User: The target is the OCT domain of the GTPase Obg from Moorella thermoacetica.

Target sequence: VTAPEEEKVTALAPEELTIEREGQVFIVKNPDVERRVAMTYLDNEEAVRRLQVYLKQKGVDDALRRAGAATGAIIRIGKFEFEYVE

Starting nanobody, numbered sequentially: EVQLVESGGGLVQPGGSLTLSCAASGSTFRFNTMAWYRQAPGKKRELVAGINPGGNTNYADSVKGRFTISRDNAKNSVYLQMNSLRAEDTAVYYCAVLNPLGSGSNHWGQGTLVTVSS

The predicted pose of the binder on its target:
Amino acid sequence: VTAPEEEKVTALAPEELTIEREGQVFIVKNPDVERRVAMTYLDNEEAVRRLQVYLKQKGVDDALRRAGAATGAIIRIGKFEFEYVE
Amino acid sequence: EVQLVESGGGLVQPGGSLTLSCAASGSTFRFNTMAWYRQAPGKKRELVAGINPGGNTNYADSVKGRFTISRDNAKNSVYLQMNSLRAEDTAVYYCAVLNPLGSGSNHWGQGTLVTVSS
Repeated sequence: VTAPEEEKVTALAPEELTIEREGQVFIVKNPDVERRVAMTYLDNEEAVRRLQVYLKQKGVDDALRRAGAATGAIIRIGKFEFEYVE
Repeated sequence: EVQLVESGGGLVQPGGSLTLSCAASGSTFRFNTMAWYRQAPGKKRELVAGINPGGNTNYADSVKGRFTISRDNAKNSVYLQMNSLRAEDTAVYYCAVLNPLGSGSNHWGQGTLVTVSS
């Protein structure tokens, strides 16, 4: 009876994209984003470009900007860290 | 903004060894994925080795077991140890920074020539 339950699945799906702070580091928390970064061959230029498109589509750039990240900020996604360039 | 300077190239005989170095400046090196690419005359640029910020490495099949990539975050440097060199390894080697965030982009250095010849 719960349409909300379908979304509850929300607990699964919304893949809540949140930005946490640890000192000067911005931490992107989202299981799908974290997995996608972990599975990308970052040493491959085309794969990195596709990852970049994916991250923008998932709203990571927007979320980081809203959280106050500016060029030079350190962004952690899972086990990986990157310099943010806006 | 990011500047990459490769060094260590030169002429070496088959079976020899060289160590390439890449010094990065201008931004936070330790938080970026670094890679070595190479381009031989008449061929397209190809990945040789990569190292992620977390320390995971990747190698082209043609160099596995012979080349080792490493990084020294304190010195903002990446190294490529090349052993058992062959004529087919002759190429200009490029250090690169790969960045998937924001308007970040890949940056390459100017390259260092490695020639393997008798």

All structures and binding effects here come from computation, not measurement.

The first candidate is F31P/T33Y/N52S/N106D. Binder F31 rests against target I74, E81 and F82, and T33 against L42; N52 grazes target L42 and F80, and N106 grazes E45 and V48. Does it bind more poorly than the start, as my colleague thinks?

Model: No, predicted binding is comparable. Its pose is too uncertain to explain why, and the start remains the reference.

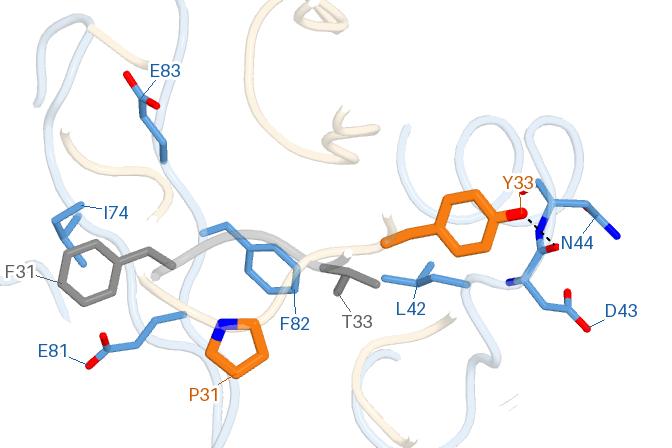
T33Y and F31P near target L42, I74 and F82, with old side chains gray, new ones orange and target residues blue. Only one of the repeated predictions is pictured each time, with dashes for its possible hydrogen bonds; some don't hold up in repeat predictions, and the text doesn't count them.

User: Binder T33 touches target L42, G50 grazes D43, N52 grazes L42 and F80, and N58 hydrogen-bonds to D43. Would binding be better or worse after T33R/G50R/N52E/N58I?

Model: Worse, by prediction, with no reliable pose. Isoleucine cannot reproduce N58's side-chain hydrogen bond, but any of the mutations could be responsible.

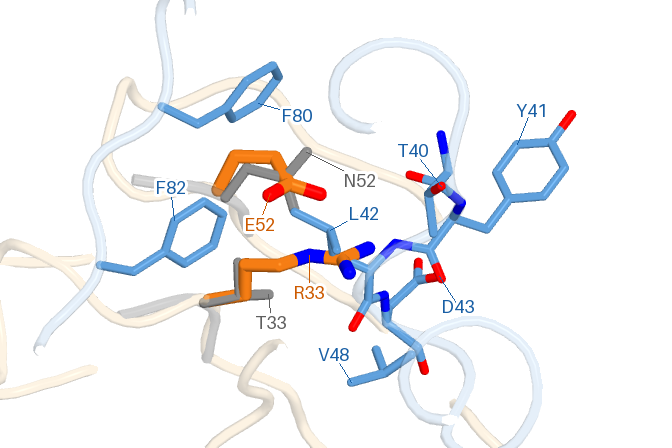
T33R and N52E, overlaid on the reference pose, near target L42, D43 and F80.

User: Binder N52 only skims target L42 and F80, while L101 sits against I75 and F82. Should I expect N52Y/L101V to boost binding?

Model: Yes, a boost is predicted, and this becomes the reference. In CDR2, Y52 lies against target L42 and F80 and hydrogen-bonds to L42's backbone. In CDR3, V101 keeps leucine's contacts and adds target Y84. Both plausibly fit these hydrophobic surfaces better, though their contributions cannot be separated here.

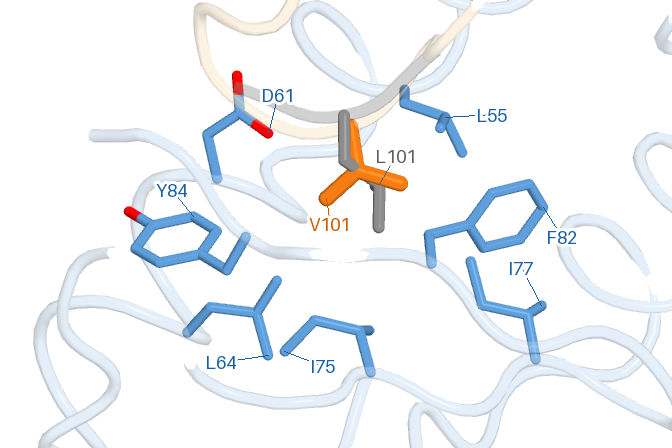
L101V among target I75, F82 and Y84.

User: Y52F removes the hydroxyl from the tyrosine contacting target L42 and F80. Would swapping the reference for this candidate improve our hit?

Model: No, a setback is predicted. F52 touches target F80 and E81 but lacks the bond to L42, and binder T28 and N32 lose their bonds to target E83. The hydroxyl probably helps position the binder, so Y52 stays.

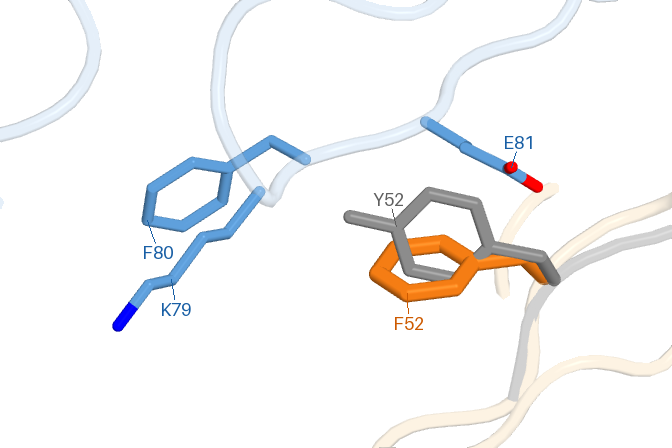
Y52F near target F80 and E81, with the reference overlaid on the new pose.

User: T28, in CDR1, touches target E83 and hydrogen-bonds to it through its own backbone. Rate T28R: helps, hurts or neutral?

Model: It helps predicted binding and joins the reference. R28 makes the same contacts, while binder T33 regains contact with target L42. A positive charge may suit the acidic E83, but the contacts alone do not explain the gain.

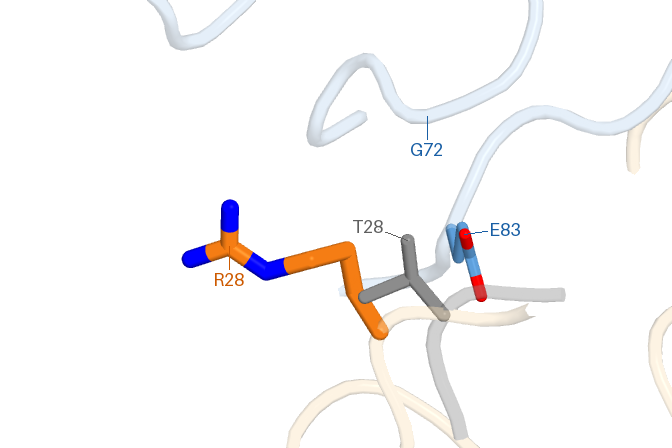
T28R beside target G72 and E83.

User: Binder R28 contacts target E83, and L98 lies against D43 and V48. My colleague thinks R28Y/L98R binds more poorly than the reference. Is that true?

Model: Yes, the prediction agrees. Y28 lies along target E81, F82 and E83 without the backbone bond. R98 trades leucine's packing for a salt bridge to target E45, and binder Y37 loses its bond to target D43. The salt bridge apparently cannot offset the combined losses.

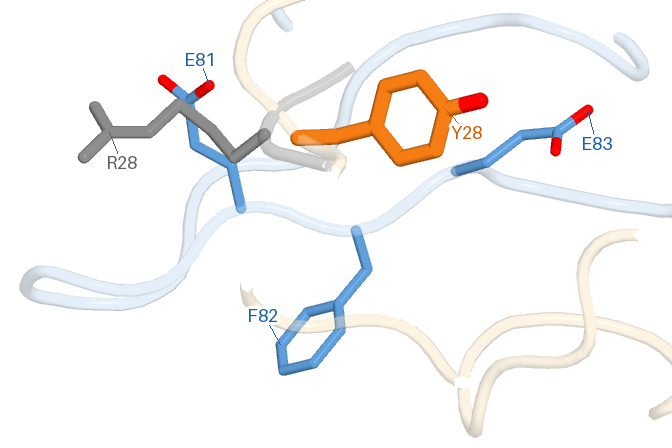
R28Y near target E81, F82 and E83, with the reference overlaid on the new pose.

User: Binder Y52 engages target L42 and F80, and G102's backbone bonds to target D61. Is binding better or worse after Y52D/G102S?

Model: Far worse, as modelled. D52 makes no lasting contact, and S102 loses that bond, only brushing target Q52 and V85. Aspartate may be repelled by target D43, and the loop may need glycine's flexibility, but neither effect is isolated.

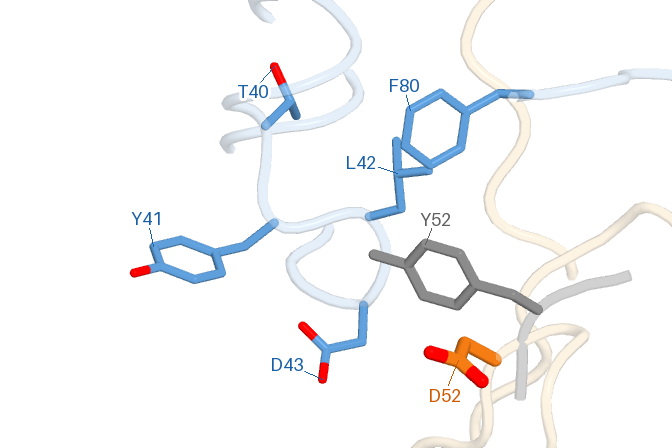
Y52D near target L42, D43 and F80.

User: R28T/Y52S replaces the arginine on target E83 and the tyrosine on L42 and F80. Should I expect a boost?

Model: No, expect a steep decline. T28 hardly reaches target E83, and S52 has no stable partner. This undoes the favorable T28R, and serine is probably too short to stand in for tyrosine.

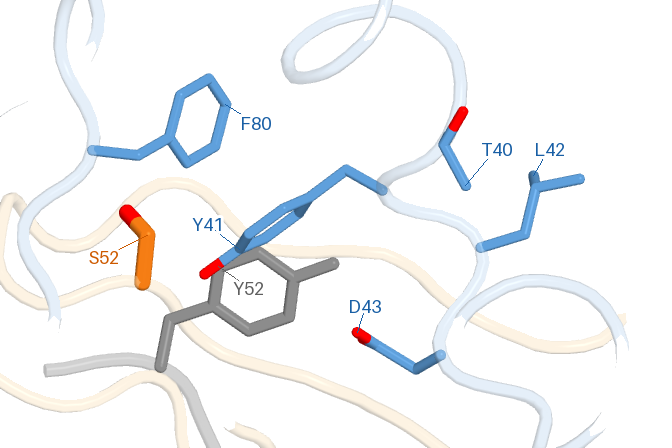
Y52S near target L42, D43 and F80.

User: Binder G104 lightly touches target Q52, while Y52 bonds to target L42. Would adopting Y52F/G104H improve our hit?

Model: No, it is a large predicted setback, with no dependable pose. Y52F is already unfavorable alone; histidine's bulk may add a further cost in CDR3.

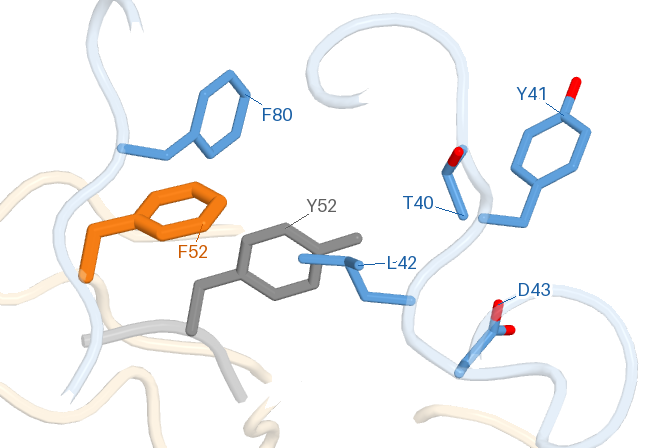
Y52F beside target L42, D43 and F80.

User: Binder R28 holds target E83, P53 grazes E81, and G104 and S105 graze target Q52. How would you rate R28S/P53Y/G104A/S105R?

Model: It helps in the prediction, and all four mutations enter the reference. Y53 touches and hydrogen-bonds to target E81. A104 meets target V85 and bonds through its backbone to Q52. S28 scarcely reaches the target and R105 has no steady partner, so the added contacts at 53 and 104 are the likelier, though unproven, cause.

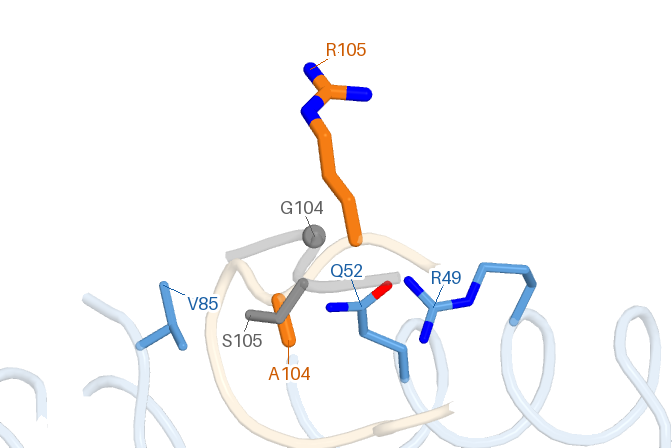
G104A and S105R near target R49, Q52 and V85.

User: Binder Y52 now bonds to target L42 and D43, and A104 contacts Q52 and V85. Is my colleague right that Y52S/A104G weakens binding?

Model: Yes, weaker binding is predicted. S52 merely brushes target K79 and E81, while G104 keeps the bond to target Q52 but loses V85. Binder T33 shifts from target D43 to E81, suggesting that the binder settles differently without these two side chains.

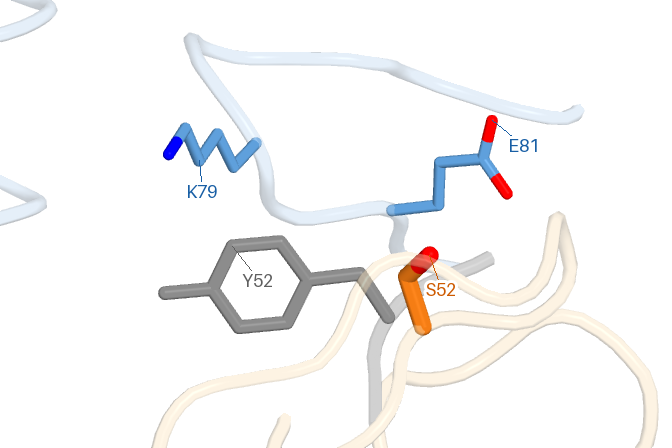
Y52S near target K79 and E81, with the reference overlaid on the new pose.

User: Binder S103 pairs backbone to backbone with target V85, and N106 skims E45 and V48. Better or worse after S103T/N106T?

Model: Better, as computed, making this the reference. T103 keeps the pairing, bonds further to the backbone of target V85 and E86, and leans on E86. T106 touches and hydrogen-bonds to target E45, which loses its salt bridge to binder R45. Either threonine could supply the gain through closer packing.

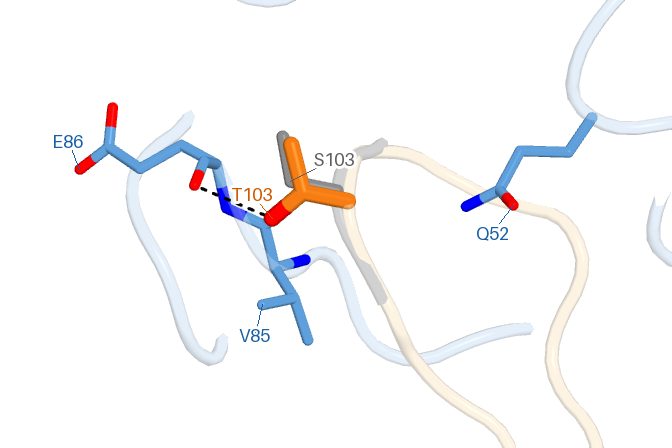
S103T beside target Q52, V85 and E86.

User: Binder S28 hardly contacts target E83. Should I expect S28K to strengthen binding?

Model: No, expect about the same, so the reference keeps S28. K28 restores the backbone bond to target E83, which suggests that this bond and a positive charge are not sufficient for a gain.

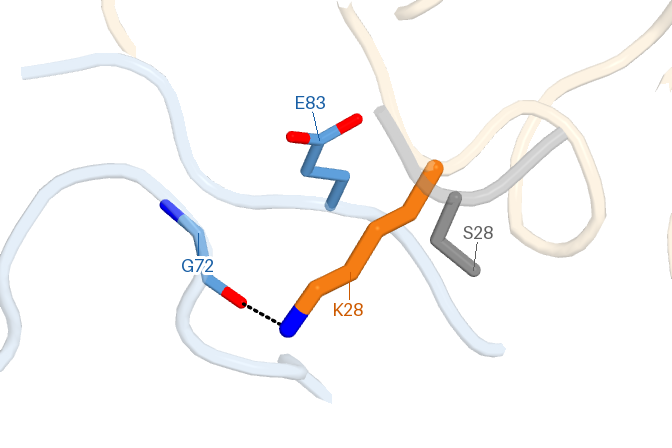
S28K beside target G72 and E83.

User: Binder F31 covers target I74, E81 and F82, and Y52 contacts L42 and D43. Would switching to F31V/Y52S be an improvement?

Model: No, the prediction is a setback. Neither smaller residue holds a contact, so lost aromatic packing is the likely cost, although F31V's share is unknown.

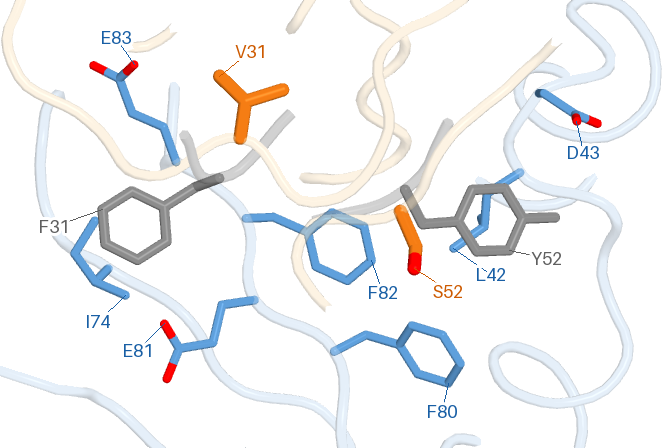
F31V and Y52S near target L42, D43, I74 and F82.

User: Binder T33 nestles against target L42 and D43. Does T33R help, hurt or do neither?

Model: It hurts predicted binding badly. No trustworthy pose emerges, but arginine may be too large for this spot despite the nearby aspartate.

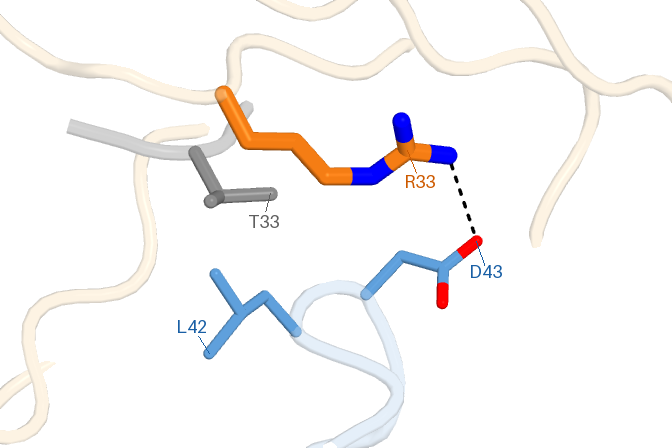
T33R beside target L42 and D43.

User: Binder S28 grazes target E83, and T103 bonds to V85 and E86. My colleague expects S28R/T103S to bind more poorly than the reference. Do you agree?

Model: No, it is predicted to bind more strongly and becomes the reference. R28 lies against target I74 and E83, with a backbone bond to E83. S103 keeps only the pairing with target V85, and binder Y52 loses its bond to L42. Given T28R's result, arginine's reach plausibly drives the gain, though the mutations are not separated here.

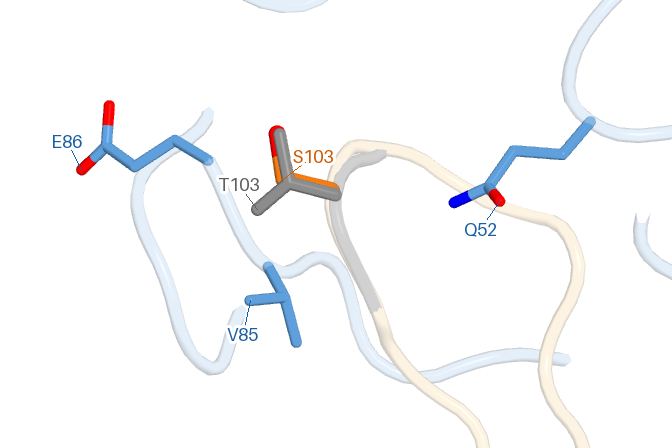
T103S beside target Q52, V85 and E86.

User: Which design is best overall, and what does this target want?

Model: That last candidate, predicted to bind far better than the start, carries T28R/N52Y/P53Y/L101V/G104A/S105R/N106T.

Its sequence: EVQLVESGGGLVQPGGSLTLSCAASGSRFRFNTMAWYRQAPGKKRELVAGIYYGGNTNYADSVKGRFTISRDNAKNSVYLQMNSLRAEDTAVYYCAVLNPVGSARTHWGQGTLVTVSS

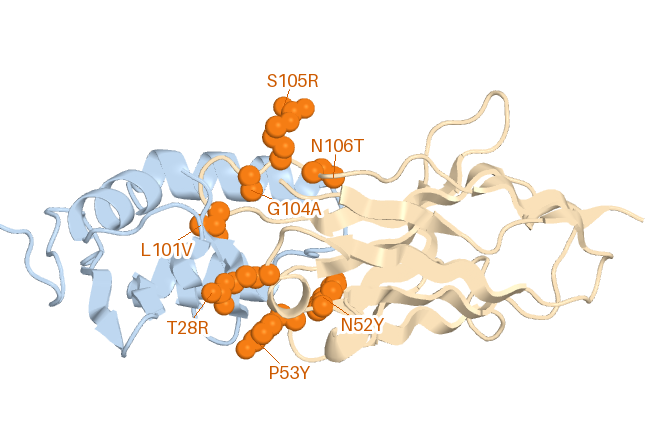
The final complex, with the target pale blue, the binder pale orange and side chains differing from the start as orange spheres.

The predictions favor tyrosine at binder position 52, offering both a ring and a hydroxyl to the target's L42–D43 loop, and arginine at 28 beside target E83. They favor designs with aromatic F31 and Y53 along the target's F80–F82 strand, and compact, hydrophobic P100 and V101 around target F82.

The favored CDR3 continues with small residues: G102, S103 and A104 make backbone bonds to target Q52, D61 and V85, and T106 meets E45. Framework Y37, L47 and W108 also contact target D43 or E45, though no candidate tests them.

Avoid removing the ring or hydroxyl at binder position 52, or putting arginine at 33. Arginine at 98, valine at 31, serine at 102 and histidine at 104 are suspect, though tested only in combinations. Even on this acidic surface, positive charge appears useful only where the side chain also fits.